# Mutating a nanobody against a CdiI immunity protein

The target is a CdiI immunity protein domain-containing protein from Erwiniaceae, and the binder is a 121-residue nanobody. All the structures and binding outcomes here come from computation, and none has been measured.

Target sequence: MKKYESMRLFFKIFFGQDAEVWGETYQEIIDAYVVFQDGVDEQLIVEVDDFLACYPDNSSAKPALEKFCGGMSYLRPSPVEFLIWLSAYLKQKREAQ

Starting nanobody: QVQLQESGGGLVQPGGSLRLSCAASGFTVNSYIMSWVRQAPGEGREWVSVIKPGGGPIYYVDSVKGRFTIARDNVKNTLYLLMDSLKSDDTAVYYCAKFTSKRKKEQEMYWGQGTQVTVSS

Co-folded model of the target and the binder:
């Protein structure tokens, strides 16, 4: 299995050129992902946490996101800050179920 | 009441073609994100393709790109999956799905019953 494959699929479907079809905010897009997947994919959380451990600053994270996930350097406030938020939000959604 | 009814599956030889249909009632197909999902025996569900409201496809899984086409017929209110150059790895139950994308917590997913596609010589 390719490294970070769940992250790659997630970004390809929900954060591509047509991301606005899923929602207007990051929170809305993630909520759409949870409905679309019928829950939170535990592997996605594992991969995001591992990615942050391996690439903890934006200078290292940006090239890695390009390599494994096809870019995403535009993520606000920054890729690392977005991923930290994403991990926390996904864990919150998992526990609320 | 939202209903999705898949049809068009069957047994086909490698290299063959099929057209899957998803007849929809209770909503207008063109107004929603629609998708095809497949599940092979002993495997999890795999997103095959996604089409955006009022527009074209936004996603194909890598293994079907160039061979499968998601499309809709707004007159018949029907979603299609046109499958060419079928391979044994395409053997699965294929599901049509509707996603209601709203700015609120009322996002929902509706599924059909599935149609079996078997690719075997």
């Amino acid at each position: 299995m390719k490294k970070y494959e769940s992250m790659r699929l997630f970004f390809k479907i929900f954060f591509g050129q047509d991301a606005e079809v899923w929602g207007e905010t990051y929170q809305e897009i993630i909520d759409a992902y949870v409905v679309f997947q019928d829950g939170v994919d535990e592997q996605l959380i594992v991969e995001v946490d591992d990615f942050l451990a391996c690439y903890p600053d934006n200078s290292s994270a940006k090239p890695a996101l390009e390599k494994f996930c096809g870019g995403m350097s535009y993520l606000r406030p920054s890729p690392v800050e977005f991923l930290i938020w994403l991990s926390a939000y996904l864990k919150q959604k998992r526990e609320a179920q | 009441q939202v209903q999705l009814q898949e049809s068009g599956g069957g047994l086909v030889q490698p290299g063959g073609s099929l057209r899957l249909s998803c007849a929809a009632s209770g909503f207008t197909v063109n107004s929603y994100i629609m998708s095809w999902v497949r599940q092979a025996p002993g495997e999890g569900r795999e997103w095959v393709s996604v089409i955006k409201p009022g527009g074209g496809p936004i996603y194909y899984v890598d293994s079907v790109k160039g061979r499968f086409t998601i499309a809709r017929d707004n007159v018949k209110n029907t979603l299609y999956l046109l499958m060419d150059s079928l391979k044994s790895d395409d053997t699965a139950v294929y599901y049509c799905a509707k996603f209601t994308s709203k700015r609120k917590k009322e996002q929902e997913m509706y599924w059909g019953q599935g149609t079996q596609v078997t690719v075997s010589s």

Residues are numbered sequentially along each chain, without an antibody numbering scheme.

The nanobody sits on a largely helical surface. Its CDR3 residues F99, Q107 and M109 together cover the target's W22, A32, V35 and F36, while I33 in CDR1 rests on target V21 and W22. In CDR2, K52 forms a salt bridge with target D18, I58 touches D18 and W22, and Y59 lies against target L9, K12 and I13. From the framework, W47 meets target F36 and hydrogen bonds to Q37, and D62 pairs with target R8 and K12.

Each mutant is built on the best design so far, the working design, and compared with it.

## R103G and Q107N

In simulations of the complex, this mutant is predicted to bind about as favorably as the starting design. Neither arginine nor glycine at CDR3 position 103 holds a steady contact, and the shorter amide at 107 still reaches target A32 and V35. A salt bridge appears between binder R45 and target D38 without a net benefit, so the starting design stays.

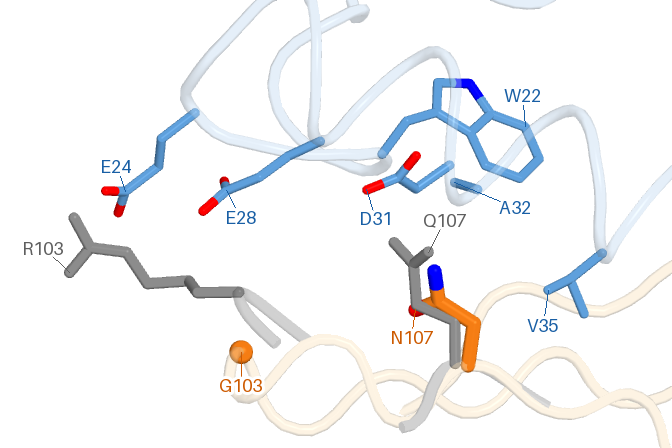
Q107N and R103G near target E24, A32 and V35, with old side chains in gray, new ones in orange and target residues in blue. These views use one predicted model apiece and draw its polar contacts as dashes; the discussion ignores those that don't recur across predictions.

## I33V and Q107Y

Here's what I33V and Q107Y do to this binder: they lower its predicted affinity. Valine still touches target V21 and W22, while tyrosine keeps target A32 and V35, adds D31 and hydrogen bonds to the backbone of E28. The contacts don't explain the loss, and both mutations are dropped.

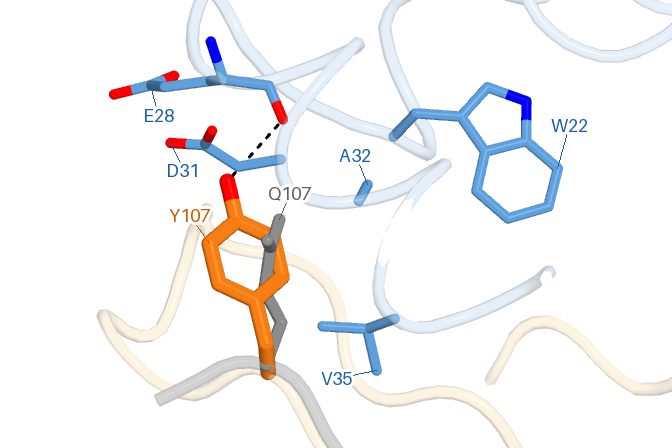
Q107Y beside target E28, D31, A32 and V35.

## I33Q and R103K

This pair is a large predicted loss for binding, and is discarded. The model can no longer place the nanobody reliably. R103 has no steady partner to lose, so a plausible cause is the polar glutamine replacing an isoleucine that covers target V21 and W22, though the pair doesn't isolate it.

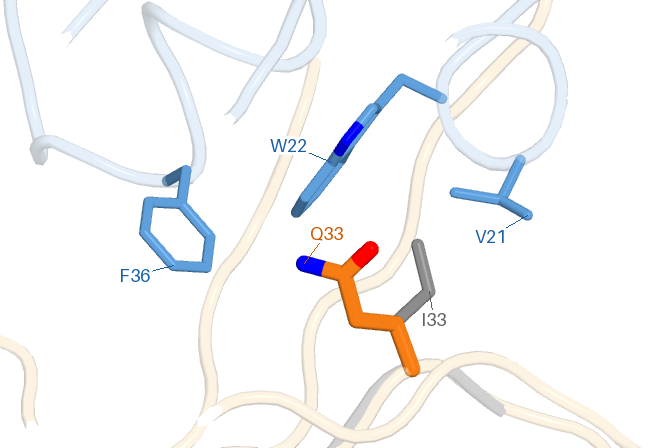
I33Q laid onto the earlier design's pose, near target V21, W22 and F36.

## V50I and K52R

The modelled mutant binds about as well as the working design, which stays. In CDR2, V50 only grazes target W22 and F36, whereas isoleucine settles against F36. Arginine preserves the salt bridge to target D18 but loses lysine's packing there. The effects may be small, or they may cancel.

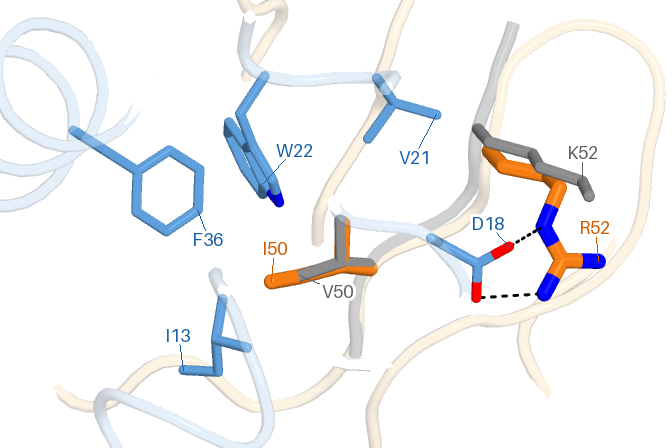
V50I and K52R with target D18, W22 and F36.

## F99I

F99I sharply lowers predicted affinity and is rejected. The phenylalanine spans target W22, A32 and V35, and with isoleucine no dependable binding arrangement emerges. A smaller, branched side chain probably cannot bridge this hydrophobic patch as the flat ring does.

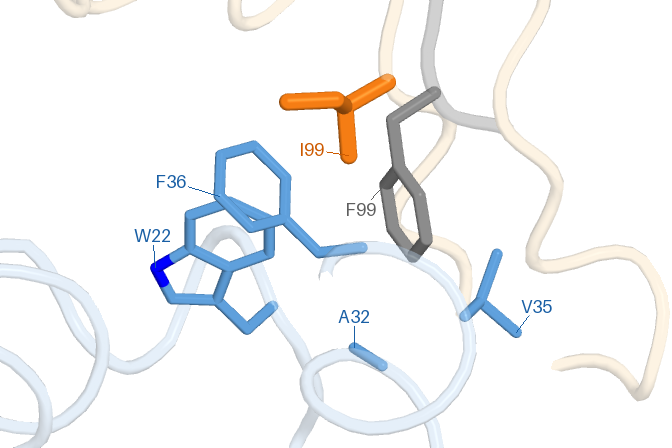
F99I among target W22, A32, V35 and F36.

## E108Y

E108Y is a loss for computed binding and is set aside. Glutamate and tyrosine both merely brush target V35 from CDR3. The ring finds no new partner, and the contacts offer no clear reason for the decline.

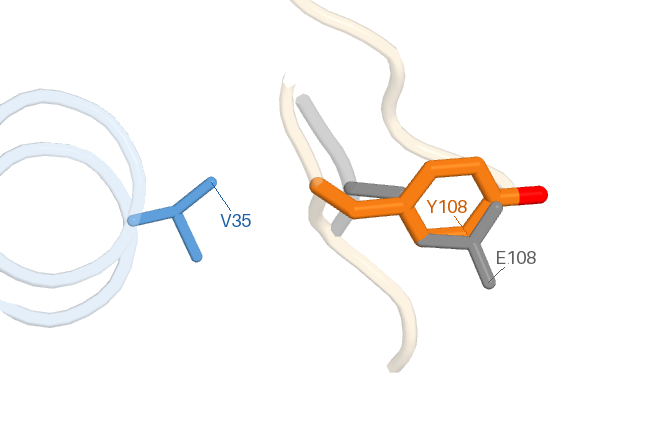
E108Y next to target V35.

## V50L and K52L

This mutant is predicted to bind more favorably than the working design and takes its place. L50 rests on target I13 and F36, where valine made only glancing contact with W22 and F36. L52 gives up the salt bridge to target D18 but stays against that residue and reaches V21, suggesting that nonpolar packing can be worth more here than a charge pair.

The surroundings adjust too. Binder S35 meets target F36, and binder W47 takes over target L9 from Y59. Binder I58 leaves target D18, while binder D62 loses target R8 and ends up near the like-charged E5. This mutant alone cannot divide the credit between the leucines.

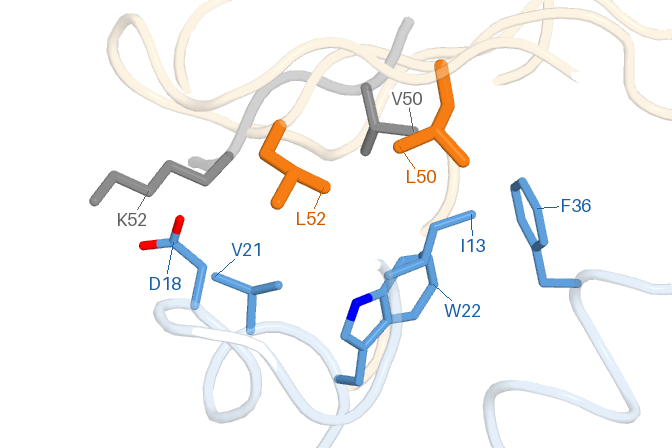
V50L and K52L with target I13, D18, V21 and F36.

## V29F and L50V

Together, these mutations greatly reduce expected affinity, and neither is kept. Beforehand, L50 touches target I13 and F36, while V29 in CDR1 has no steady contact. Afterward, the complex is too uncertain to read. A bulky ring at 29 could disturb the loop's own packing, but that is conjecture.

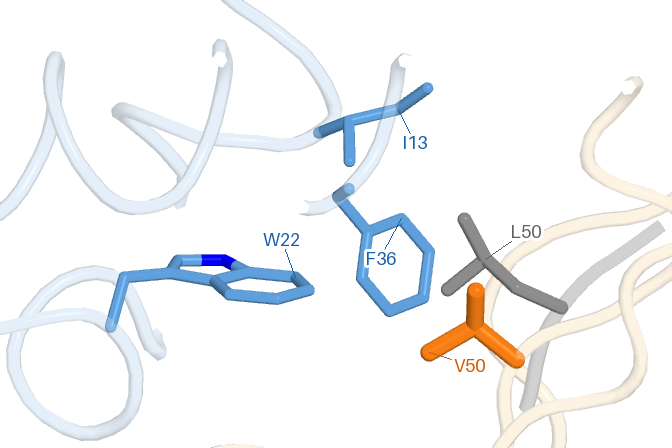
L50V near target I13, W22 and F36.

## K105Y and Q107M

This pair is a large loss for modelled binding and is dropped. Y105 gains contact with target E28, where lysine had no steady partner, but M107 keeps only target A32 and lets go of V35. Although binder L50 picks up target W22, binder F99 loses W22 and A32, and binder S35 loses target F36. Loosening F99 may cost more than the new contacts return.

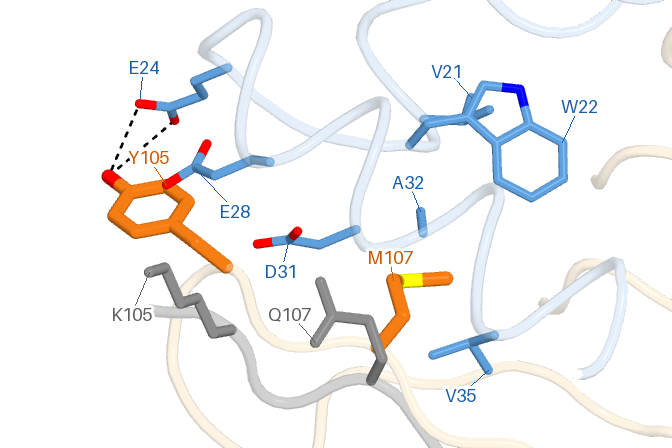
K105Y and Q107M with target W22, E28, A32 and V35.

## S101G and R103I

The mutant is expected to bind far less favorably than the working design, which stays. In that design, binder S101 lies against target W22 and hydrogen bonds to its backbone, and binder R103 now has a salt bridge to target E24. These interactions vanish, glycine only skims target V21, and the nanobody shifts. Glycine's flexibility may also unsettle CDR3.

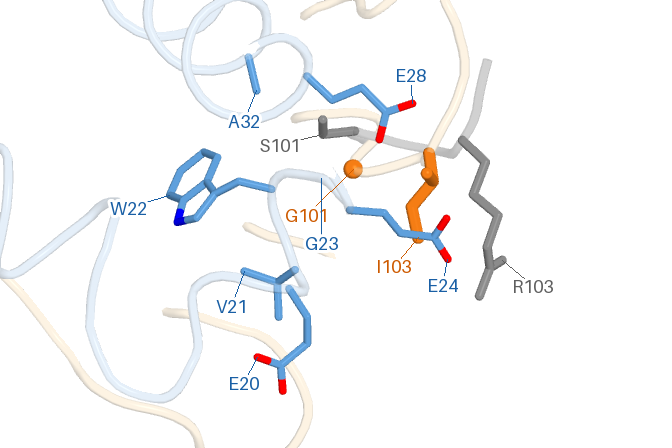
S101G and R103I near target V21, W22 and E24.

## I33L and Y59F

These mutations steeply lower predicted affinity and are left behind. I33 normally covers target V21 and W22, and Y59 covers target K12 and I13, but the mutant has no trustworthy placement. Both swaps are chemically mild, so side-chain branching at 33, the hydroxyl at 59, or both may matter.

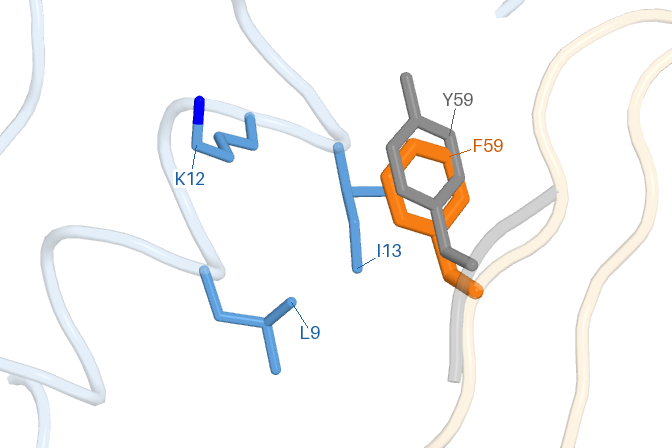
Y59F beside target L9, K12 and I13.

## L52R

L52R is a large predicted loss, so leucine stays. Its packing on target D18 and V21 gives way to a complex the model cannot settle. Arginine was tolerated in place of lysine alongside I50, so it may simply be a poor substitute for leucine's compact, nonpolar shape, particularly beside L50.

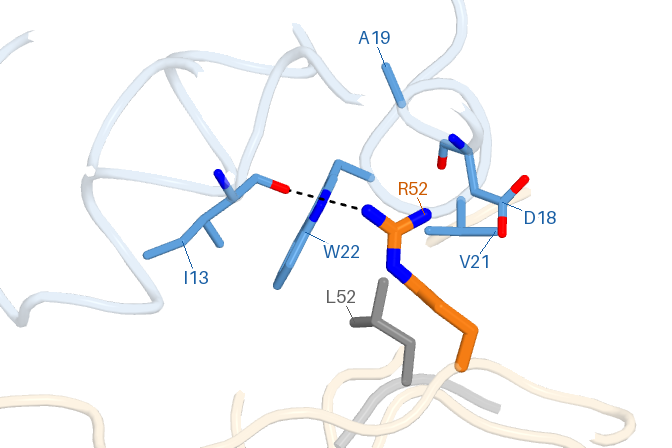
L52R with target D18, V21 and W22.

## K104Y and Q107P

As modelled, this mutant binds much less favorably than the working design and is not kept. Proline preserves glutamine's contacts with target A32 and V35, while tyrosine loses lysine's faint touch on target E28. Elsewhere, binder L50 trades target I13 for W22, binder S35 leaves target F36, and binder S101 loses its hydrogen bond to target W22. Either mutation could be behind this rearrangement.

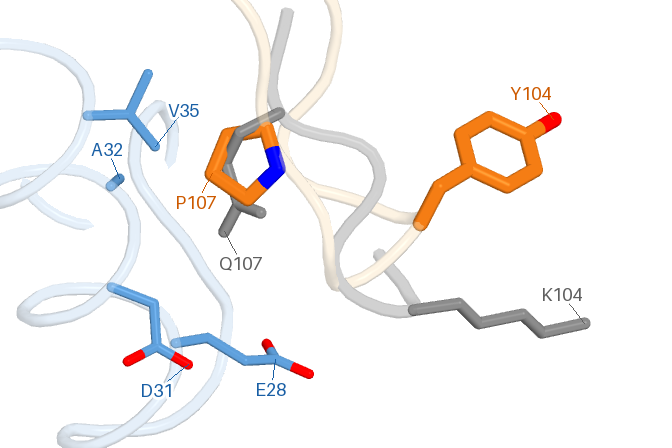
K104Y and Q107P near target E28, A32 and V35.

## R103Q

R103Q leaves predicted affinity about unchanged, and arginine stays. Glutamine gives up the packing and salt bridge with target E24, and binder S101 again loses its hydrogen bond to target W22. Neither interaction seems essential, which suggests that their loss alone doesn't explain the S101G and R103I result.

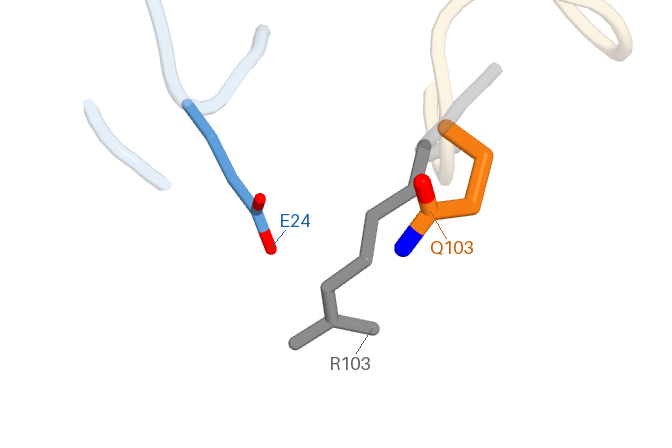
R103Q beside target E24.

## N30S and R103K

This pair is predicted to be roughly binding-neutral and is not adopted. Position 30 in CDR1 has no steady target contact either way. Lysine keeps the charge at 103 but not the salt bridge to target E24, another sign that this bridge contributes little.

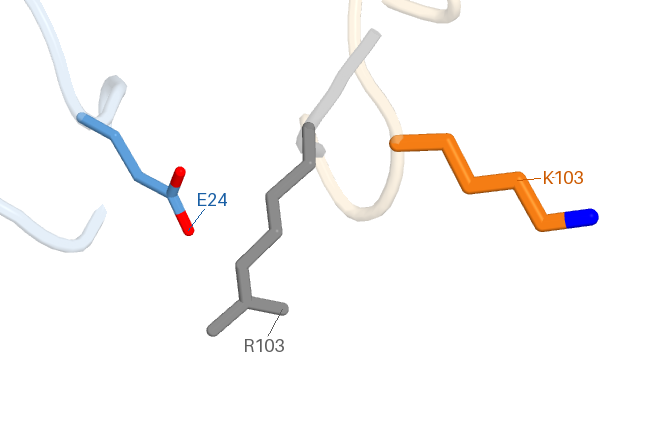
R103K beside target E24.

## L50V

The L50V mutant is predicted to bind more favorably and becomes the working design. Valine gives up target I13 but holds F36, and binder Q107 gains target D31, changes that don't fully explain the improvement.

The comparisons teach more. K52L is now the only difference from the start, so it is a predicted gain by itself. And since L50V helps alone, the earlier loss with V29F and L50V points to V29F.

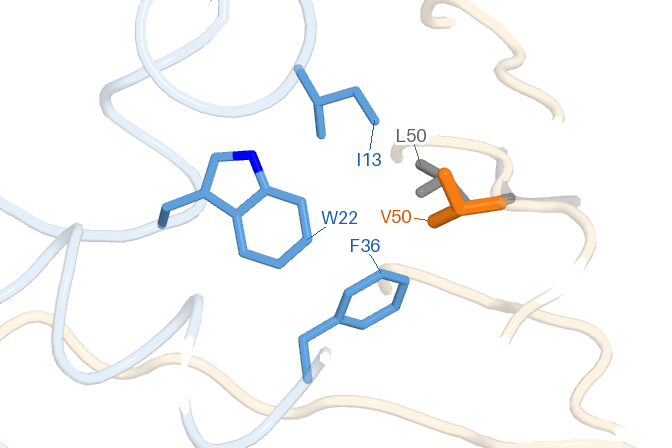
L50V with target I13, W22 and F36.

## L52I

Here's what L52I does: it sharply lowers computed affinity, so leucine is retained. In the working design L52 lies on target D18 and W22, whereas isoleucine meets D18 and V21. Binder W47 and Y59 lose their hydrogen bonds to target Q37 and the K12 backbone, and binder S101 comes off target W22, although binder D62 regains target R8. Branching closer to the backbone may change how the whole nanobody sits.

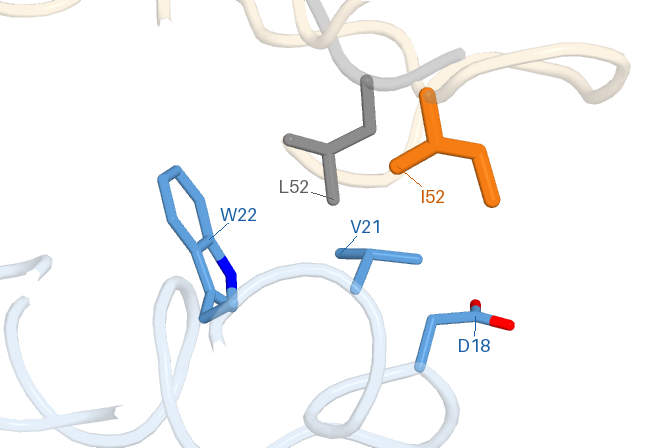
L52I against target D18, V21 and W22.

## Q107P and E108R

This pair is a predicted gain for binding, and both mutations are carried forward. Proline keeps glutamine's packing on target D31, A32 and V35 but loses its hydrogen bond to the E28 backbone. R108 just grazes target V35, where glutamate had no steady contact, and binder L52 and S101 stop packing on target W22.

The contacts alone don't account for the gain. Proline may stiffen CDR3, and replacing a negative charge with a positive one may suit this acidic surface. Q107P also appeared in a large predicted loss, alongside K104Y and L50, so it cannot take the credit on its own.

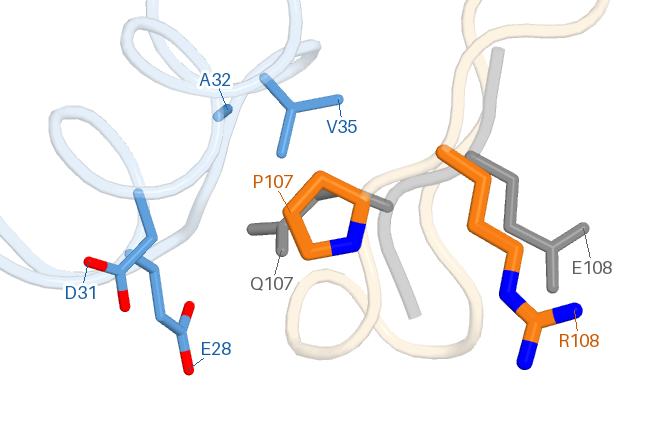
Q107P and E108R with target E28, D31, A32 and V35.

## L52F and Y59M

The modelled mutant binds far less favorably than the working design and is rejected. Beforehand, L52 sits on target D18 and V21, and Y59 on target K12 and I13. With both replaced, no reliable complex emerges. Phenylalanine may crowd its site, or methionine may lack the broad face that tyrosine provides.

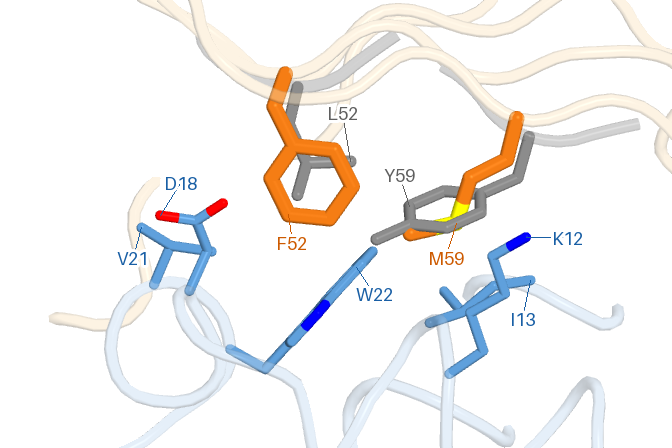
L52F and Y59M near target K12, I13, D18 and V21.

## The final design: K52L, Q107P and E108R

The best design carries K52L, Q107P and E108R, with position 50 back at valine. It is predicted to bind far better than the start, and its interface is modelled with confidence.

Final sequence: QVQLQESGGGLVQPGGSLRLSCAASGFTVNSYIMSWVRQAPGEGREWVSVILPGGGPIYYVDSVKGRFTIARDNVKNTLYLLMDSLKSDDTAVYYCAKFTSKRKKEPRMYWGQGTQVTVSS

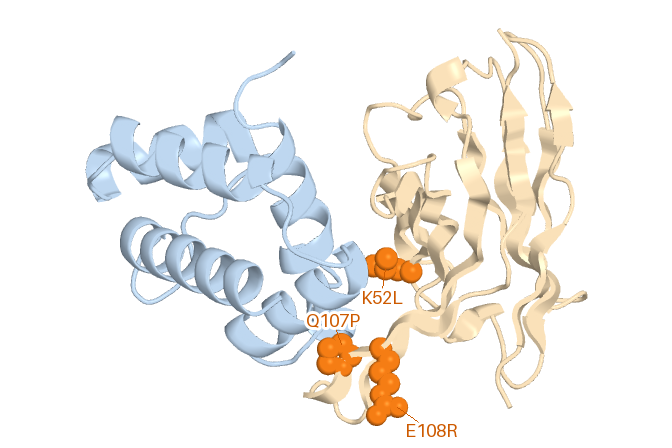
The whole final complex, with the target in pale blue, the binder in pale orange and side chains that differ from the start as orange spheres.

## What this target wants from a binder

The predictions favor closely fitted hydrophobic side chains over the target's I13, V21, W22, A32, V35 and F36. On the binder, that means an aromatic ring at 99, leucine at 52 and, beside that leucine, valine in preference to leucine at 50. Binder I33 and Y59 look worth keeping, although they were changed only in pairs. W47 and M109 also carry the interface but were never varied.

In CDR3, the predictions favor P107 together with R108, while position 103 tolerates glutamine or lysine. Binder K104 and K105 end up engaging the target's E20 backbone and E28, and both mutants that put a tyrosine at one of these positions fare much worse.

The models argue against isoleucine at 52 or 99, arginine in place of L52, phenylalanine at 29 and tyrosine at 108. Despite the target's many acidic residues, the salt bridges to its D18 and E24 appear dispensable, and predicted binding depends more on the shape of the nonpolar side chains.